A nanobody against aminoglycoside 6-adenylyltransferase

The target is aminoglycoside 6-adenylyltransferase from the Terrabacteria group, possibly a single domain of it: MRSEQEMLELIVHTAKDNDHIRAAMINGSRVNPNAQRDIFQDFDIIYFVTDIDSFTNDHTWIERFGEIMILQMPEAMGDPPATNDGHFAYLMQFMDGNRIDLTLFSLAKLSEF

The starting nanobody, numbered sequentially rather than by an antibody scheme: QVQLVESGGGLVQAGGSLRLSCAASGRTGGSVLMGWFRQAPGKEREFVAAILGELDTLYYADSVKGRFTISRDNAKNTVYLQMNSLKPEDTAVYYCAALNSHRGEGGKRFTRYWGQGTQVTVSS

Predicted starting complex, target first:
């Protein structure tokens, strides 16, 4: 099982490696004194991106985060898919027990949100 | 719910400076973005500048980069926009905005909040 530090370094390094990712937010549980970190290796991440399509046109880029056991993409699973809401989520459960809930948020569509 | 109140707008000559303030109140925890937008008469609202995340990552529209500086005072829940080297094309109503994230609550994933706006007029 990858450590919290290993996961955070991967998340930050991924953001720094891609010019389409302009900022990253590691949400919520980092600042909550009552968070149960030792039971839930659960990372809630937002990448603020220039455009969502450069990521969602080929989902294989998420494989860099690890070996995925379960993947959910709520915006892609609807009928019709919710592809123009200015955000897109990858909810990733990894084989090692870590979880990343990653949301892409489009800076180009801020005013439409 | 979050309430945003802008102040600091006014009339200024080209080349001058103004500092806008946006005071936030209410449920301000959970804001993942705070920033400024503007709307000139007859134009769509456009992005100006934002502070993103806990690391205060700063993002600017190309038209204001190098002239405007966004900053935050967390003790006062206030975001500032320092506007230098103002041009007539900067004339607009400036709106403060906040984006809140609601992971795990059901319903909407994000909620946006807007202030009422403050007028900035740059004369030539």
């Amino acid at each position: 099982m990858r450590s919290e530090q290993e996961m955070l370094e991967l998340i930050v390094h991924t953001a720094k490696d891609n010019d389409h990712i302009r900022a990253a937010m590691i949400n919520g549980s980092r600042v909550n004194p009552n968070a149960q970190r030792d039971i839930f290796q659960d990372f809630d991440i937002i990448y603020f991106v220039t455009d969502i399509d450069s990521f969602t046109n080929d989902h294989t880029w998420i494989e860099r985060f690890g070996e995925i056991m379960i993947l959910q993409m709520p915006e892609a699973m609807g009928d019709p898919p919710a592809t123009n809401d200015g955000h897109f989520a990858y909810l990733m459960q990894f084989m090692d027990g870590n979880r990343i809930d990653l949301t892409l948020f489009s800076l180009a569509k801020l005013s439409e949100f | 719910q979050v309430q945003l109140v802008e102040s600091g707008g006014g009339l200024v000559q080209a080349g001058g400076s103004l500092r806008l303030s946006c005071a936030a109140s209410g449920r301000t925890g959970g804001s993942v973005l705070m920033g400024w937008f503007r709307q000139a008469p007859g134009k769509e609202r456009e992005f100006v500048a934002a502070i993103l995340g806990e690391l205060d990552t700063l993002y600017y529209a190309d038209s204001v980069k190098g002239r405007f500086t966004i900053s935050r005072d967390n003790a006062k829940n206030t975001v500032y926009l320092q506007m230098n080297s103002l041009k007539p094309e900067d004339t607009a109503v400036y709106y403060c905005a906040a984006l809140n994230s609601h992971r795990g609550e059901g319903g909407k994933r994000f909620t946006r909040y807007w202030g009422q706006g403050t007028q900035v007029t740059v004369s030539s």

All structures here are computed, so every effect on binding is a prediction, not a measurement.

Q: What happens if the binder's CDR3 changes from phenylalanine 110 to glutamine?

A: The swap is predicted to weaken binding, so the starting design remains the current lead. Phe110 rests against the target's Ile46, His87, Thr103 and Phe105, a surface that a polar amide probably covers less well than an aromatic ring. The variant cannot be placed reliably, leaving its contacts unknown.

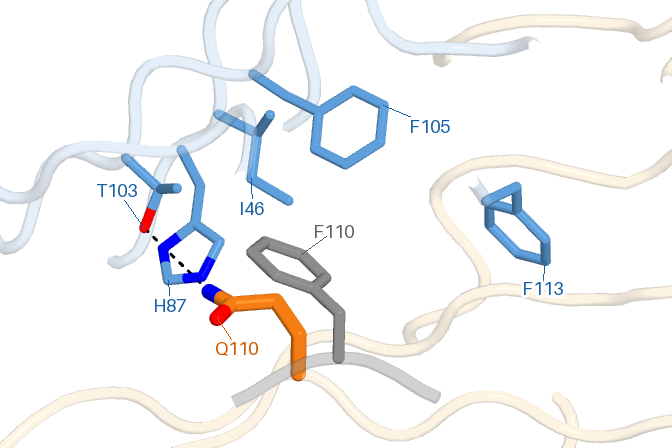
Phenylalanine 110 to glutamine, with the old side chain gray, the new one orange, and target residues including Ile46, His87, Thr103 and Phe105 blue. Dashes in these pictures mark polar contacts in a single prediction; the text counts only contacts that most of the models share.

Q: What about leucine 33 to aspartate, in the binder's CDR1?

A: This is expected to hurt, and it is dropped. Leu33 touches the target's Leu110, and a carboxylate there would likely give up water without gaining a partner. No dependable pose emerges to confirm this.

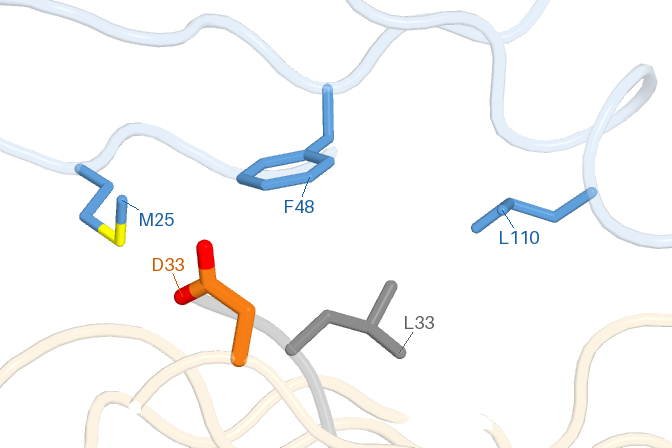
Leucine 33 to aspartate, with the target's Met25, Phe48 and Leu110.

Q: How does the binder's CDR3 take leucine 99 to arginine together with phenylalanine 110 to asparagine?

A: The pair is predicted to weaken binding greatly and is discarded. Both original side chains meet the target's Phe105, so the loss may reflect stripping nonpolar cover from that strand. The new pose is uncertain, and neither swap can be blamed alone.

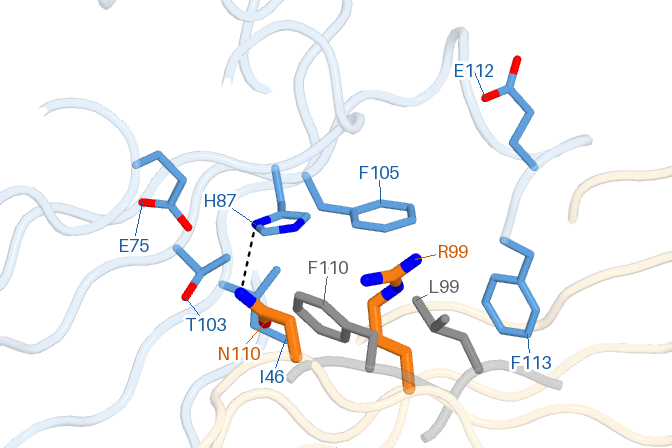
Leucine 99 to arginine and phenylalanine 110 to asparagine, with target residues including Ile46, His87, Thr103 and Phe105.

Q: Suppose the binder's CDR2 takes both glutamate 54 to arginine and tyrosine 59 to arginine?

A: Affinity is expected to fall, so the current lead stands. Glu54 lies against the target's Met25, and Tyr59 against its Arg22 and Leu107. A positive charge near Arg22 could be repelled, but the placement is unreliable and the two effects cannot be separated.

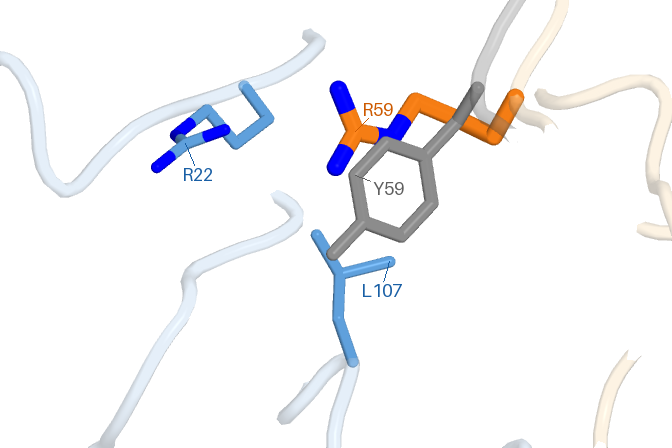
Tyrosine 59 to arginine, with the target's Arg22 and Leu107.

Q: In the same binder loop, what does leucine 52 to histidine do?

A: It is expected to hurt badly and is not kept. Leu52 sits on the target's Ala23 and Phe48, whose side chains offer no hydrogen bonds to histidine's ring nitrogens. That mismatch is an inference, since the variant finds no convincing pose.

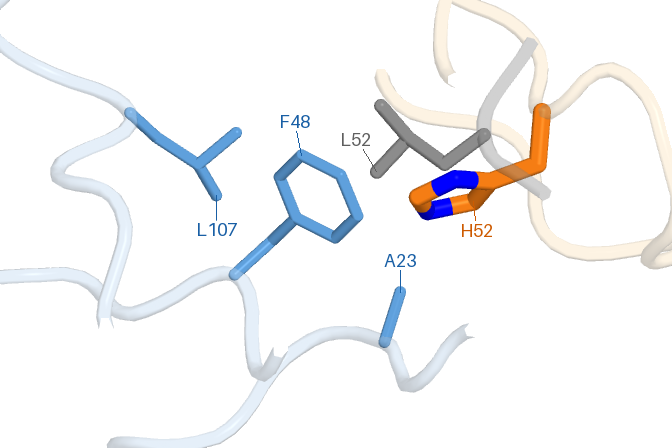
Leucine 52 to histidine, with the target's Ala23, Phe48 and Leu107.

Q: What follows from glycine 53 to tyrosine in the binder's CDR2, plus arginine 112 to valine in CDR3?

A: Together they are predicted to weaken binding, and both are dropped. Gly53 only grazes the target's Met25, while Arg112 leans on its Phe113. Tyrosine might crowd the loop, or valine might be too short, but the uncertain model cannot say which.

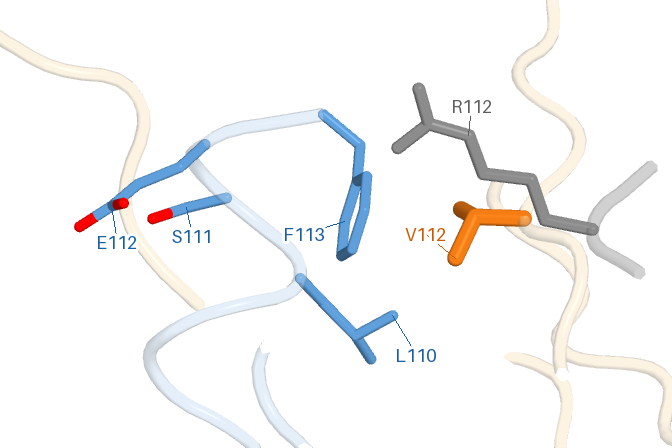
Arginine 112 to valine, with target residues including Leu110 and Phe113.

Q: How does arginine 103 to glutamine fare in the binder's CDR3?

A: Predicted binding is essentially unchanged, and the current lead stays. Arg103 forms salt bridges with the target's Asp42, Asp44 and Asp101, though it also sits near the like charge of target Arg99. Gln103 makes no lasting contact, and the binder's Arg109 lets go of target Asp44 and Thr103. However, the binder's Lys108 now pairs with Asp44 and touches target Ile46, which may compensate.

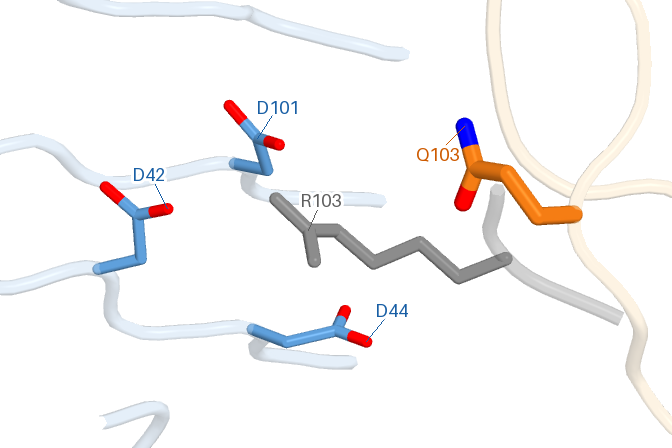
Arginine 103 to glutamine, with the target's Asp42, Asp44 and Asp101.

Q: Back in the binder's CDR1, what comes of leucine 33 to arginine?

A: A large drop in affinity is expected, so Leu33 stays. Again the pose is unresolved. Both charges have now fared poorly here, suggesting that the spot beside the target's Leu110 prefers a nonpolar side chain.

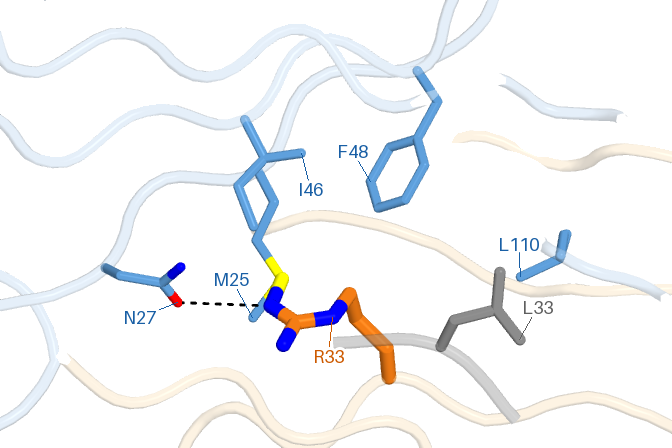
Leucine 33 to arginine, with target residues including Met25, Phe48 and Leu110.

Q: What if the binder's CDR2 changes from glutamate 54 to leucine?

A: This round is predicted to weaken binding and is set aside. Leucine might seem a natural partner for the target's Met25, which Glu54 touches, but nonpolar character alone appears insufficient. With no trustworthy pose, the contacts do not explain the loss.

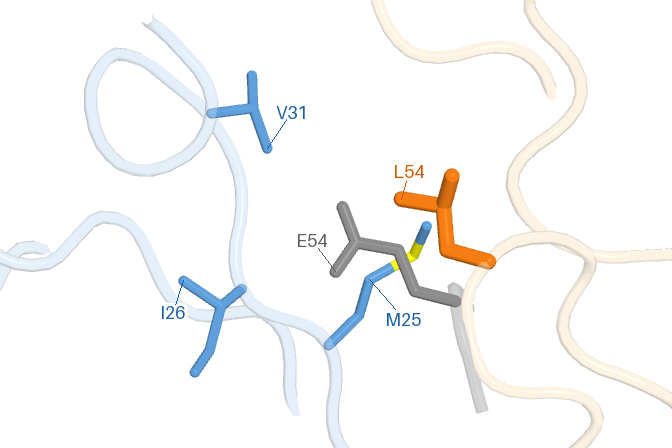
Glutamate 54 to leucine, with the target's Met25, Ile26 and Val31.

Q: And leucine 52 to alanine, also in the binder's CDR2?

A: The swap is expected to reduce affinity and is not adopted. The placement is doubtful, but a methyl group probably cannot cover the target's Ala23 and Phe48 as leucine does. Taken with the larger predicted loss for histidine, this suggests the position needs both bulk and nonpolar character.

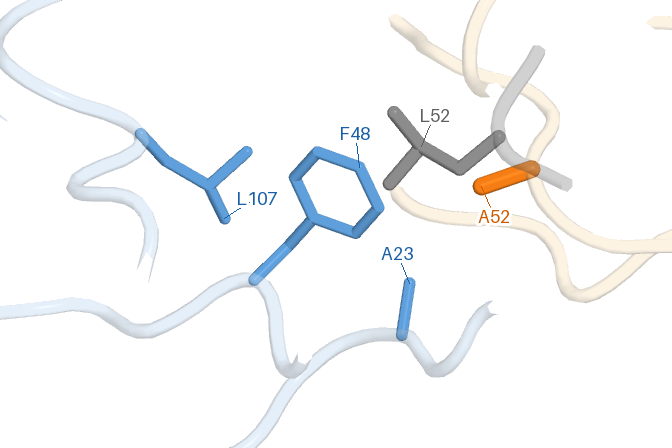
Leucine 52 to alanine, with the target's Ala23, Phe48 and Leu107.

Q: What is the effect of leucine 99 to lysine in the binder's CDR3?

A: It is expected to make little difference, so Leu99 stays. Lysine keeps the contact with the target's Phe105 and adds its Phe113, plausibly through its long hydrocarbon stem. The binder also shifts: its Val32 gains target Phe105 but loses Met25, its Leu33 and Phe37 reach Phe113, and its Leu52 leaves Ala23. These changes may roughly cancel.

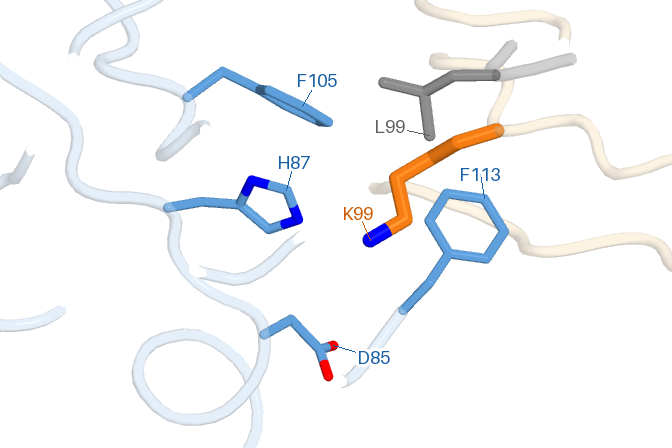
Leucine 99 to lysine, with target residues including Phe105 and Phe113.

Q: What does glutamate 54 to asparagine do in the binder's CDR2?

A: It is predicted to strengthen binding greatly, and this design becomes the current lead. Asn54 keeps the contact with the target's Met25, adds Ile26, and hydrogen bonds to the Ile26 backbone. A short, neutral amide seems to suit this strand in a way that glutamate and leucine do not. Elsewhere, the binder's Phe37 moves from target Ser111 to Phe113 and its Tyr59 reaches Leu110, while its Arg109 loses the salt bridge to Asp44.

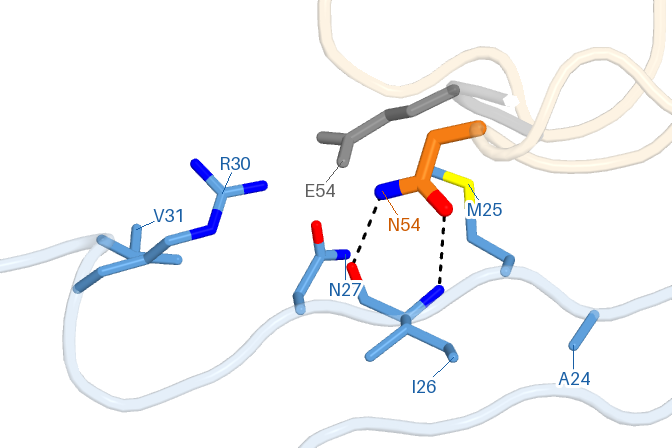
Glutamate 54 to asparagine, with target residues including Ala24, Met25 and Ile26.

Q: With Asn54 in place, how does arginine 112 to glutamate affect the binder's CDR3?

A: The swap is expected to enhance affinity and joins the current lead. Both side chains lie against the target's Phe113, and the binder's Arg103 loses its salt bridge to target Asp42. The contacts do not explain the gain, though positive charge seems unnecessary at this position.

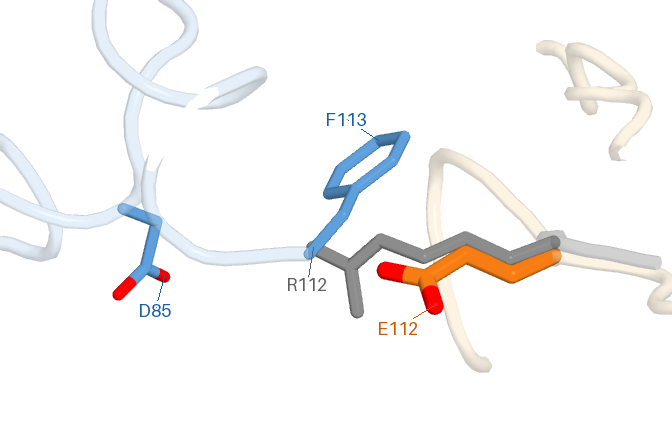
Arginine 112 to glutamate, with the target's Asp85 and Phe113.

Q: What about arginine 109 to tyrosine with glutamate 112 to tryptophan, both in the binder's CDR3?

A: The pair is expected to help, and both swaps are carried forward. Arg109 touched the target's His87 and hydrogen bonded to Thr103, whereas Tyr109 has no consistent contact. Trp112 spans target Leu110 as well as Phe113, a nonpolar patch suited to its broad ring. The binder's Lys108 gains a salt bridge to target Asp44 and contact with Ile46, and its Arg45 trades a backbone hydrogen bond with Phe113 for close contact with that residue. Neither swap can take the credit alone.

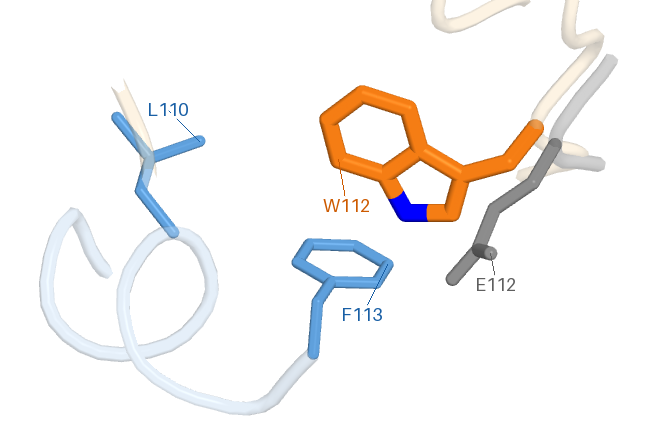
Glutamate 112 to tryptophan, with the target's Leu110 and Phe113.

Q: In this new setting, what does asparagine 54 to glutamate do in the binder's CDR2?

A: It is predicted to weaken binding, so Asn54 stays. Glutamate keeps the backbone-to-backbone hydrogen bond with the target's Ala24 and touches Met25 and Ile26, but loses the hydrogen bond to the Ile26 backbone. The binder's Leu55 also slips off Ile26. This supports the idea that asparagine's particular length and hydrogen bonding matter.

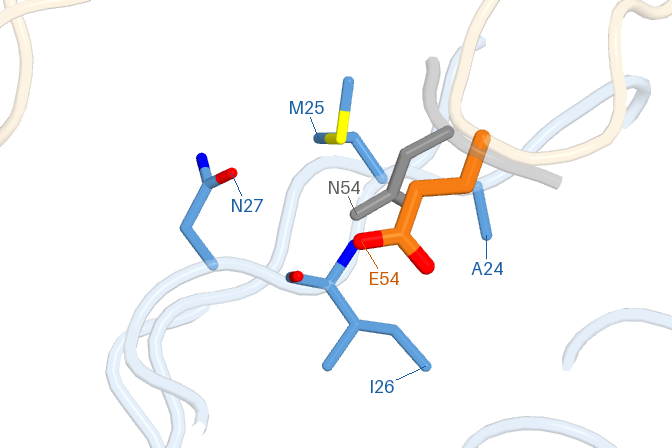
Asparagine 54 to glutamate, with the target's Ala24, Met25, Ile26 and Asn27.

Q: Next door in the binder's CDR2, how does leucine 55 to isoleucine fare?

A: The swap is expected to reduce affinity and is not kept. Leu55 rests on the target's Ile26, whereas Ile55 only brushes Ala24, and the binder's Asn54 loses its backbone hydrogen bond with Ala24. Isoleucine branches closer to the main chain, which may disturb the loop's fit.

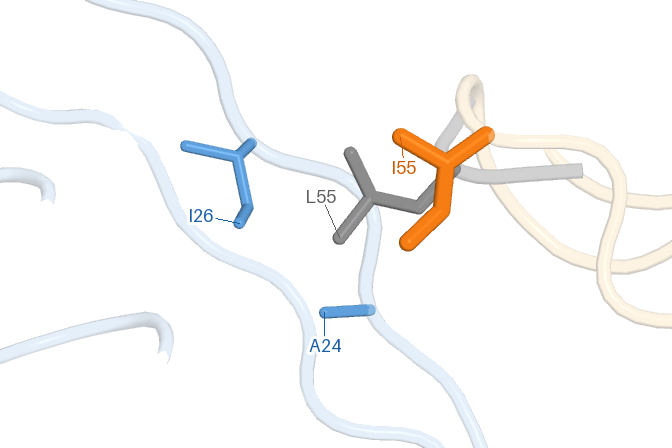
Leucine 55 to isoleucine, with the target's Ala24 and Ile26.

The best design overall comes from round 14 and carries Asn54, Tyr109 and Trp112. It has a confidently modelled interface and is predicted to bind far more strongly than the start.

Its sequence is: QVQLVESGGGLVQAGGSLRLSCAASGRTGGSVLMGWFRQAPGKEREFVAAILGNLDTLYYADSVKGRFTISRDNAKNTVYLQMNSLKPEDTAVYYCAALNSHRGEGGKYFTWYWGQGTQVTVSS

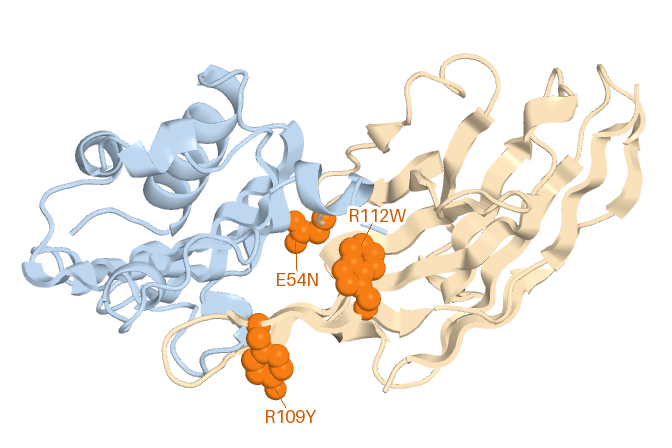
The whole final complex, with the target pale blue, the binder pale orange, and side chains that differ from the start as orange spheres.

The predictions favor nonpolar cover across the target's strands: binder Phe110 on Ile46, His87, Thr103 and Phe105, Leu52 on Ala23 and Phe48, and Val32 on Met25, Ile46 and Phe48. Around target Leu107, Leu110 and Phe113, the favored design presents the aromatic side chains of Phe37, Phe47, Tyr59, Trp112 and Trp114, although Trp112 was never tested alone.

The clearest predicted gain comes from a short amide, binder Asn54, hydrogen bonding to the target's Ile26 backbone, with Leu55 beside it. Binder Arg103 and Lys108 meet the acidic patch around target Asp44, but Arg103 appears replaceable, and position 99 tolerates lysine as well as leucine. The predictions argue against charge at binder position 33, histidine or alanine at 52, glutamate or leucine at 54, isoleucine at 55, and a polar amide at 110.